# A minibinder at the surface of a Chloroflexota deacetylase

The starting design is a 63-residue minibinder that sets a helix, the loop after it and several strands against a deacetylase from Chloroflexota.

Target sequence: MNILAFFAHPDDETMLCGGTLALLARAGAQVHLLIATRGEGGENGDPPVCPREKLGEVRAEEMRCAAEKLGAASLRFLSYVDPLVGPDDTLYAFTEDEETLVSELIEVLQSVHAEALISHGSNGEYGHPAHRLCHRAARKAIERLGTRALLFYTIQAAHPEHPRPRLANPQDPAHLILDTRSVHEVKVAAALCHRTQHALFVRNTSRELGCPVTVPEVIRDWESLHRVYPAVTRLPVEDRLAILLKSTGCARDPDKP

Starting binder sequence: MSERRRYELVFAGRIFAEISPEAPDVLAAVERYARRFASGHSLNPRLFRVRRNARGQWELVRR

Structure prediction before any mutation:
């Protein structure tokens, strides 16, 4: 099964759904990663891992490391540059040209013969405008292709068991729940590849607890998915992505206790 | 006179809860609160366990 996983920044693929991607790869899917930027406007570590002017190059290499750990079949970057964080921690999208982004996404979907697309939720997880832009582009790409054979799933779907409810999208009720314990070490290894981002991964938890914590300690082993297209209230038994994930023994329906 | 014992739950030297569970469910209650605490701070609760410390508190510790 050919799957395109499309995200705005290096680390999104691991932190938001790395267990899902690892399970898919182990089940024999061809997971193709498409990352819109090299994360140039992000952090460079604390203490710095690299000079700021090298950040895009370093994060591209970190992304290659993570893609290999997750078992991805391929990795591509688009040519967009991630803008710096603005005043008062304002976040920006990486382009105003949504139409060009949609055309590029369609081209990649066709080039890998994608049967499913996995991407950001409509809320952008943290309200990140680059994540929201990727979601809108994914929706438009799906509409223009017009085939019911191409599934579109979003990550961080809402569920009472979600370990980080502020991250979950209340507009996207979970259609699949994944116990990612069997691939947890893979997800941790991928997260550790993103060296420039380690300080970011642990900062809020360390601050709240008043003590240092490690990257492995903040990696969760529970994930959730919502099918956007074709729209459903419950997954049909013939959903090929759900069949593949359920074959791992790690996926369940959300209304089960 | 029978009264329920109070237990302090600590992590890294800081009290995060005080509970008075009914026996015999003390350990189950402590584990439930500890998992809630860990998960609420984005920690993976499977990497932690509870133990009694020298002060008689229940301490959340790394496995």
């Amino acid at each position: 099964m050919n799957i395109l996983a499309f995200f705005a920044h290096p680390d999104d693929e691991t932190m938001l759904c790395g267990g899902t991607l690892a399970l898919l790869a182990r089940a024999g899917a061809q997971v193709h990663l498409l990352i819109a930027t090299r994360g140039e406007g992000g952090e460079n570590g604390d203490p710095p891992v690299c000079p700021r002017e090298k950040l895009g190059e370093v994060r591209a290499e970190e992304m290659r490391c993570a893609a290999e750990k997750l078992g991805a079949a391929s990795l591509r970057f688009l040519s967009y540059v991630d803008p710096l964080v603005g005043p008062d921690d304002t976040l920006y999208a990486f382009t105003e040209d949504e139409e060009t982004l949609v055309s590029e996404l369609i081209e990649v979907l066709q080039s890998v013969h994608a049967e499913a697309l996995i991407s950001h939720g409509s809320n952008g997880e943290y309200g990140h405008p680059a994540h929201r832009l990727c979601h809108r582009a994914a929706r438009k790409a799906i509409e223009r292709l017009g085939t019911r054979a191409l599934l579109f799933y979003t990550i961080q779907a809402a569920h009472p068991e979600h370990p980080r409810p502020r991250l979950a999208n209340p507009q996207d009720p979970a259609h699949l729940i994944l116990d990612t314990r069997s691939v947890h070490e893979v997800k941790v290894a991928a997260a550790l590849c993103h060296r420039t981002q380690h300080a970011l991964f642990v900062r809020n938890t360390s601050r709240e607890l008043g003590c240092p914590v490690t990257v492995p300690e903040v990696i969760r082993d529970w994930e959730s998915l919502h099918r956007v297209y074709p729209a459903v209230t419950r997954l049909p038994v013939e959903d090929r992505l759900a069949i593949l994930l359920k074959s791992t023994g790690c996926a369940r329906d959300p209304d089960k206790p | 006179m029978s009264e329920r014992r109070r237990y302090e739950l600590v992590f890294a030297g800081r009290i995060f809860a005080e509970i008075s569970p009914e026996a015999p469910d003390v350990l189950a209650a402590v584990e439930r609160y500890a998992r809630r605490f860990a998960s609420g701070h984005s920690l993976n609760p499977r990497l932690f366990r509870v133990r009694r410390n020298a002060r008689g508190q229940w301490e959340l510790v790394r496995r």

All structures here are predicted, and every binding outcome is computed from them rather than measured.

The binder's Phe11, Phe37, His41 and Leu43 gather around Leu209, which lies on a target helix, and binder Arg14 hydrogen-bonds to that leucine's backbone. On a neighbouring target helix, Glu217 meets the binder's Leu43, Asn44, Leu47, Phe48 and Arg62. Further along, binder Asn44 and Arg46 reach Asp221 in a target loop.

Each step applies one or more mutations to the incumbent, the best design so far.

## Around target Glu217

Step 1 combines Asn44Tyr in the loop after the binder's helix, Phe48Lys in its third strand and Arg62Gln in its fourth. Upon these mutations, the complex is predicted to form far less readily. In the incumbent, Asn44 hydrogen-bonds to target Asp221 and to the backbone of target Glu217 and Ile219. Phe48 rests against that glutamate, and Arg62 forms a salt bridge with it. The variant cannot be placed reliably on the target. Disruption of this polar network is a plausible cause, though no single mutation can be blamed. The starting design stays.

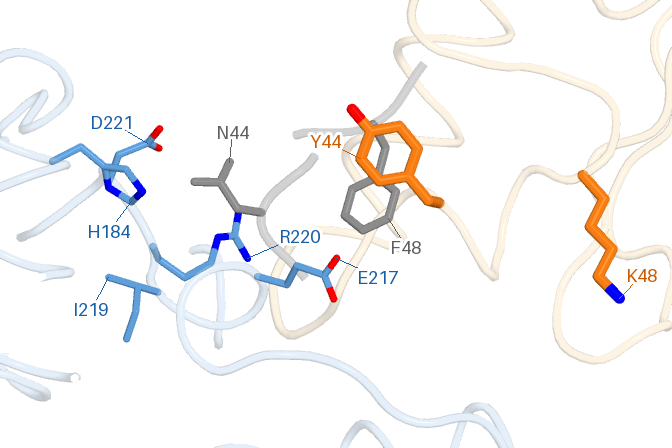
Asn44Tyr and Phe48Lys laid onto the earlier design's pose, with old side chains in gray, new ones in orange, and target residues including Glu217, Ile219 and Asp221 in blue. Here and below, any dashes link polar atoms that lie close in one sampled model; a bond that most other predictions lack is treated as absent in the text.

Step 2 makes Ser42Gly, just past the binder's helix. Our model suggests that it enhances recognition of the target, and the variant becomes the incumbent. Serine and glycine alike only graze target Arg164, Thr205, Glu217 and Val218. The hydrogen bonds from binder Ser39 and the Leu43 backbone to target Arg220 disappear, so the contacts do not explain the gain. Glycine allows backbone angles that other residues resist, which may ease the turn out of the helix.

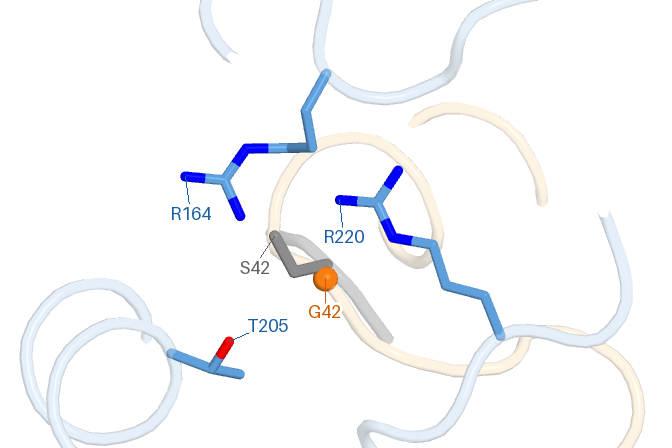
Ser42Gly beside target Arg164, Thr205 and Arg220.

## The binder helix and the target stretch around Leu209

Step 3 is His41Phe, at the end of the binder's helix. The predicted outcome is a large loss of affinity. His41 lies against target Leu209, with its backbone hydrogen-bonded to target Thr205 and its side chain to target Glu208. Phenylalanine preserves the backbone bond and the leucine contact, but can only lean on the glutamate. Leaving that carboxylate beside a nonpolar ring probably accounts for the cost, and the histidine is retained.

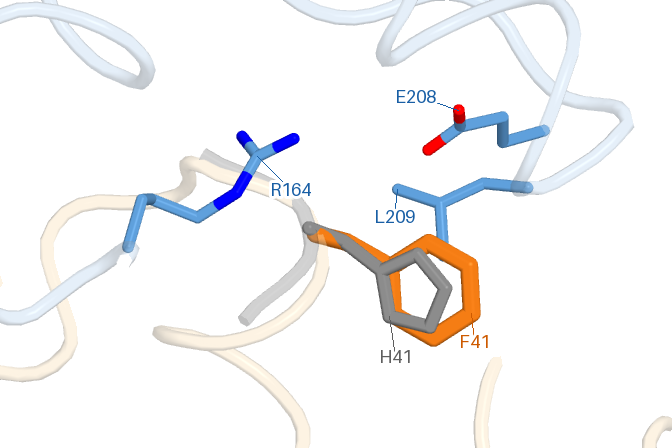
His41Phe with target Arg164, Glu208 and Leu209.

Step 4 tries His41Leu at the same position, and its computed effect on binding is unfavorable. Like phenylalanine, leucine keeps the backbone bond to target Thr205 and touches target Glu208 and Leu209 without a side-chain hydrogen bond. Binder Ser39 regains its bond to target Arg220, which may be one reason the setback is smaller. Both replacements suggest that packing cannot stand in for histidine's polar contact. The incumbent is unchanged.

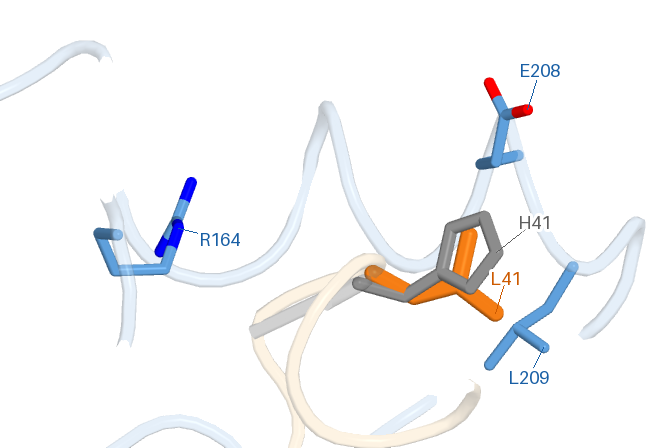
His41Leu with target Arg164, Glu208 and Leu209.

Step 5 moves one residue back along the helix, to Gly40Tyr. The thing to know about this mutation is that it leaves the predicted interaction about the same. Glycine makes only glancing contact with target Arg164 and Glu208, whereas tyrosine settles against target Arg166 and hydrogen-bonds to it through the binder backbone. These added contacts bring no evident advantage, so the incumbent keeps Gly40.

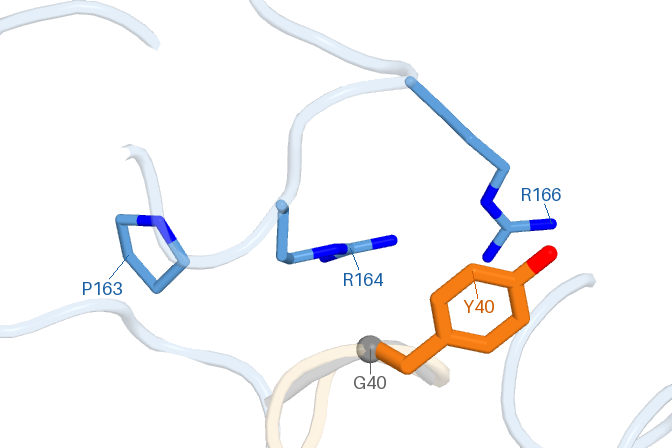
Gly40Tyr near target Pro163, Arg164 and Arg166.

Step 6 brings together Ala12Arg in the loop between the binder's first two strands, Ala17Gly in the second strand and Ser39Gln in the helix. With these mutations, the modelled complex forms more readily, and all three are carried forward. Ala12 simply touches target Cys211. Arginine keeps that contact while adding a hydrogen bond to the backbone of target Pro212 and a salt bridge with target Glu217. Gln39 packs against target Pro163, which serine only brushed, and position 17 has no lasting target contact in either form.

Nearby, binder Arg14 now rests on target Gly210, and binder Arg62 gives up its own bond to target Pro212. The new salt bridge is an attractive explanation for the gain, but no variant separates the three mutations.

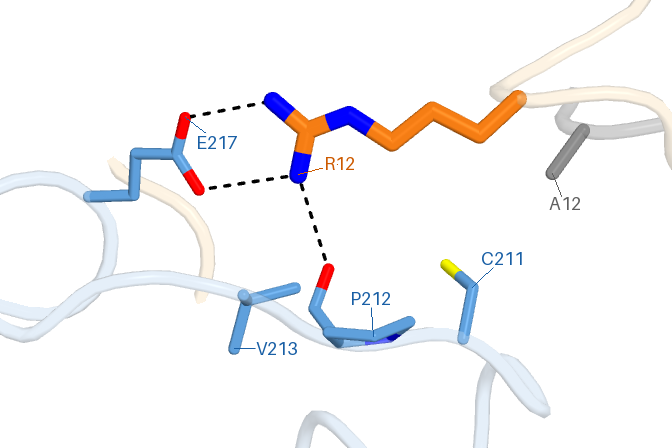
Ala12Arg with target Cys211, Pro212, Val213 and Glu217.

## The loop after the helix and its neighbours

Step 7 combines His41Arg in the helix with Leu43Arg and Leu47His in the following loop. Our model suggests that the set severely hinders recognition of the target, and it is dropped. In the incumbent, Leu43 nestles among target Thr205, Leu209, Val213 and Glu217, while Leu47 lies against that glutamate and His41 bonds to target Glu208. No dependable bound arrangement emerges for the variant. Long, charged side chains probably fit poorly around target Leu209, although their individual effects are unresolved.

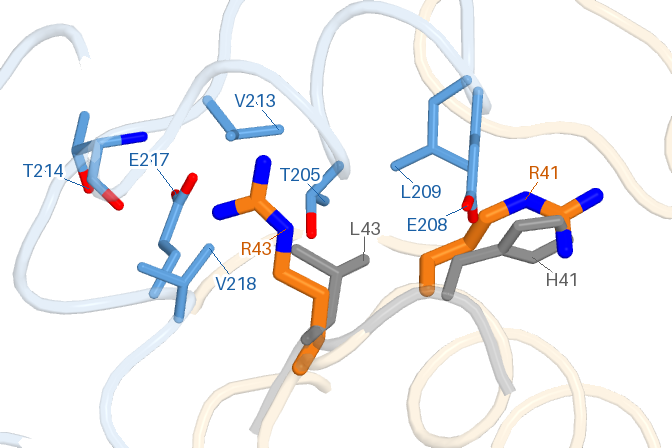
Leu43Arg and His41Arg laid onto the earlier design's pose, with target residues including Thr205, Glu208, Leu209 and Val213.

Step 8 makes Asn44Lys alone, in the same loop. The prediction is a steep loss of affinity. In the current incumbent, Asn44 hydrogen-bonds to target His184 and Asp221 and to the backbone of target Ile219, and it pairs backbone to backbone with target Glu217. The lysine variant's placement is uncertain. A short amide can donate and accept hydrogen bonds at once, whereas lysine's longer side chain only donates, so it probably cannot serve the same partners, even with an aspartate nearby. Asn44 stays.

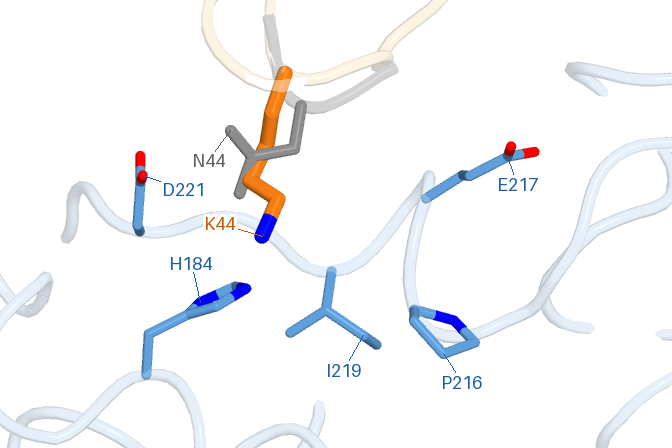
Asn44Lys among target His184, Pro216, Glu217, Ile219 and Asp221.

Step 9 joins Gln39Tyr in the helix to Phe48Val and Arg62Gln in the strands. Their computed effect on binding is strongly unfavorable, and none is kept. The incumbent uses Gln39 against target Pro163, and both Phe48 and Arg62 against target Glu217. The variant yields no trustworthy pose for comparison. Arg62Gln also appears in step 1, which hints that its salt bridge matters, but both times other mutations could be responsible.

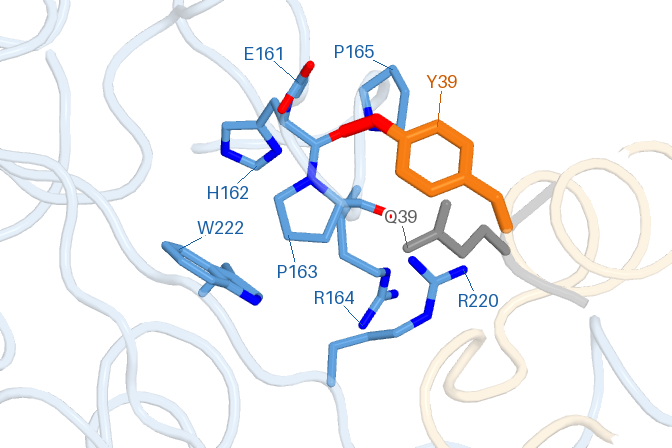
Gln39Tyr with target residues including Pro163, Arg164, Arg220 and Trp222.

Step 10 changes a single loop residue, Leu43His. The point to take away is that it is predicted to weaken the interaction greatly. Leucine fits between target Thr205, Leu209, Val213 and Glu217, and with histidine the binder has no well-defined position on the target. A flat, polar ring seems a poor match for a patch lined partly by aliphatic side chains. The incumbent holds.

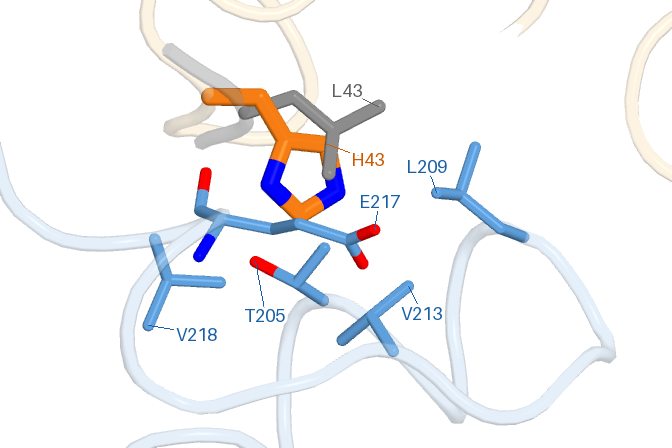
Leu43His laid onto the earlier design's pose, with target Thr205, Leu209, Val213, Glu217 and Val218.

Step 11 alters three loop positions with Arg12Val, Leu43Tyr and Asn44Leu. After these mutations, the complex is expected to form much less readily, so they are discarded. The new contacts cannot be read with confidence. Chemically, valine cannot replace Arg12's salt bridge to target Glu217, tyrosine puts a bulky ring where Leu43 meets target Leu209 and Val213, and leucine lacks Asn44's hydrogen-bonding amide. Any of these could contribute.

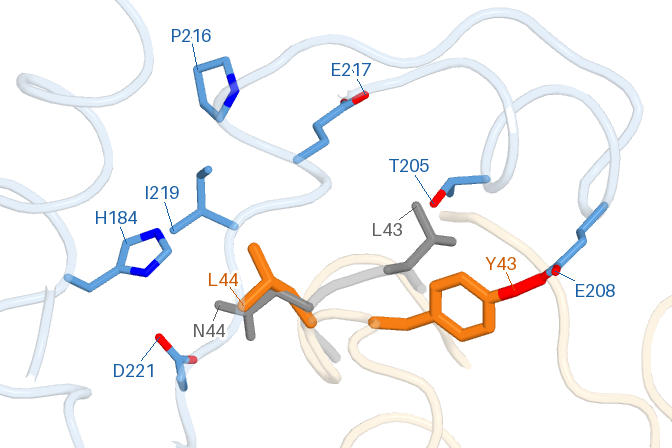
Asn44Leu and Leu43Tyr with target residues including His184, Thr205, Glu217 and Asp221.

Step 12 replaces three binder arginines, with Arg12Asp and Arg46Ser in loops and Arg62Tyr in the fourth strand. Our model suggests that this sharply impairs recognition of the target, and the incumbent remains. Arg12 and Arg62 form salt bridges with target Glu217, and Arg46 forms one with target Asp221. The variant lacks these positive charges and finds no convincing pose. Aspartate at position 12 may also repel target Glu217, but the loss cannot be divided among the mutations.

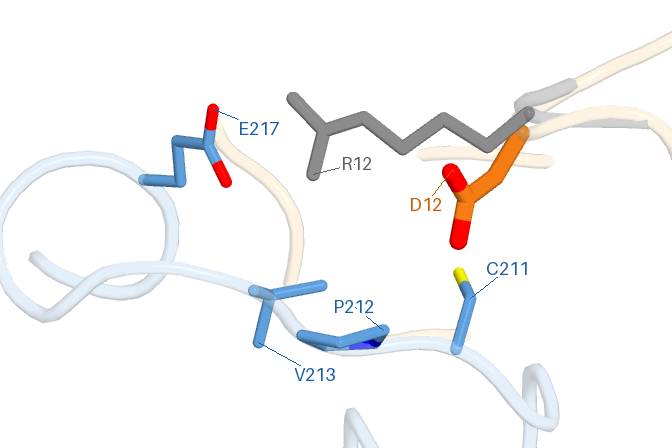
Arg12Asp laid onto the earlier design's pose, with target Cys211, Pro212, Val213 and Glu217.

Step 13 is the loop mutation Leu43Val. The predicted result is a large drop in affinity, and leucine stays. Valine is also aliphatic, but it is shorter and only skims target Thr205, Leu209, Val213 and Glu217, where leucine sits snugly. Binder Arg62 also stops packing against target Glu217. Taken with Leu43His, this suggests that the position needs leucine's reach and shape as well as its nonpolar character.

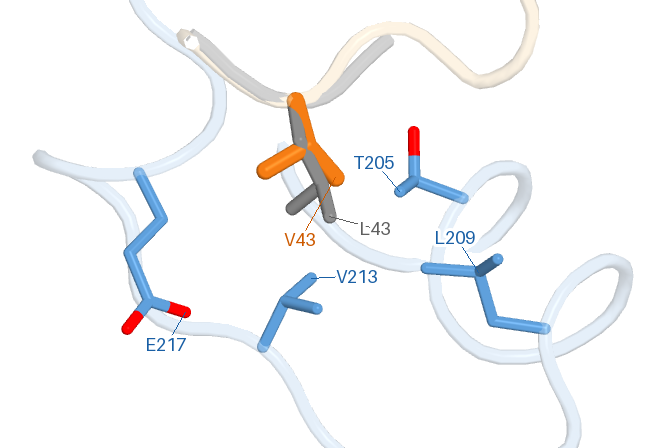
Leu43Val facing target Thr205, Leu209, Val213 and Glu217.

## Near target Arg181 and Asp221

Step 14 combines Gly40Ala in the helix with Asn44Arg and Arg46Lys in the loop. The modelled effect on binding is heavily unfavorable, and the set is left behind. In the incumbent, Gly40 hardly meets the target, Asn44 bonds to target His184, Glu217, Ile219 and Asp221, and Arg46 pairs with that aspartate. How the variant would sit is unclear. Its long, positive side chain at position 44 recalls Asn44Lys and is a likely cause, though the other mutations cannot be cleared.

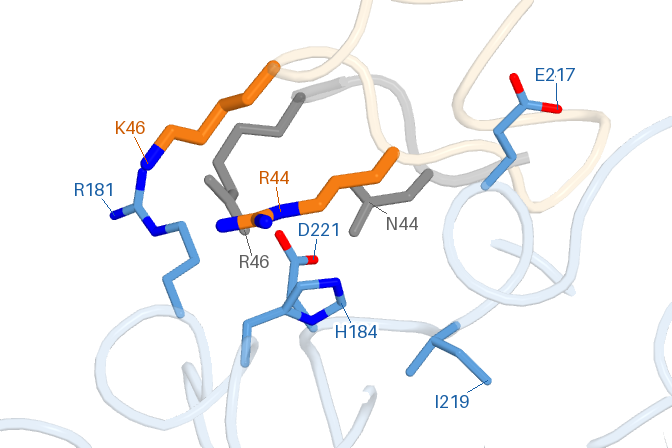
Asn44Arg and Arg46Lys with target Arg181, His184, Glu217, Ile219 and Asp221.

Step 15 makes Arg46Asn in the same loop. The thing to know here is that it is predicted to strengthen the interaction, and the variant becomes the incumbent. Arg46 forms a salt bridge with target Asp221 but also lies against target Arg181, another positive charge. Asparagine hydrogen-bonds to the aspartate and no longer leans on the arginine. A short, neutral side chain plausibly keeps the useful partner while avoiding repulsion.

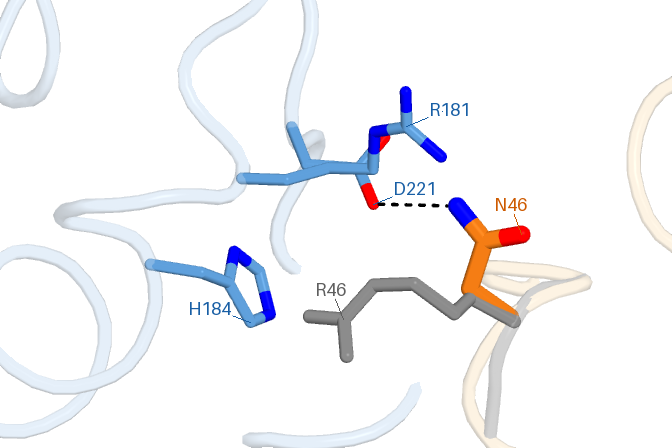
Arg46Asn beside target Arg181, His184 and Asp221.

## The whole interface

The best design overall carries Ala12Arg, Ala17Gly, Ser39Gln, Ser42Gly and Arg46Asn. It is predicted to bind far better than the starting design, and its interface is modelled with confidence.

Final binder sequence: MSERRRYELVFRGRIFGEISPEAPDVLAAVERYARRFAQGHGLNPNLFRVRRNARGQWELVRR

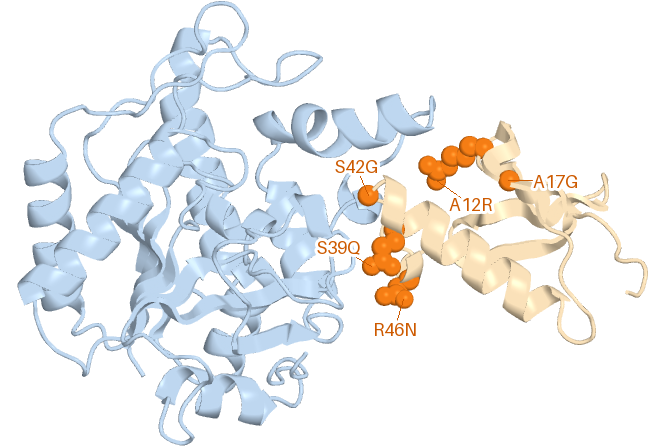
The final complex, with the target in pale blue, the binder in pale orange and the side chains that differ from the start as orange spheres.

The predictions favor an interface built on the binder's His41, Leu43 and Asn44. Position 41 suits a side chain that covers target Leu209 while hydrogen-bonding to target Glu208. Position 43 calls for an aliphatic group long enough to reach target Leu209 and Val213, and position 44 for a compact amide among target His184, Ile219 and Asp221.

Around this core, they favor glycine at binder position 42 and a neutral hydrogen-bonding residue at 46. Arginines at 12 and 62 and phenylalanine at 48 appear to suit target Glu217, although that evidence comes only from combined mutations. The predictions argue against nonpolar replacements at 41, shorter or polar residues at 43, long positive side chains at 44, and probably a positive charge next to target Arg181.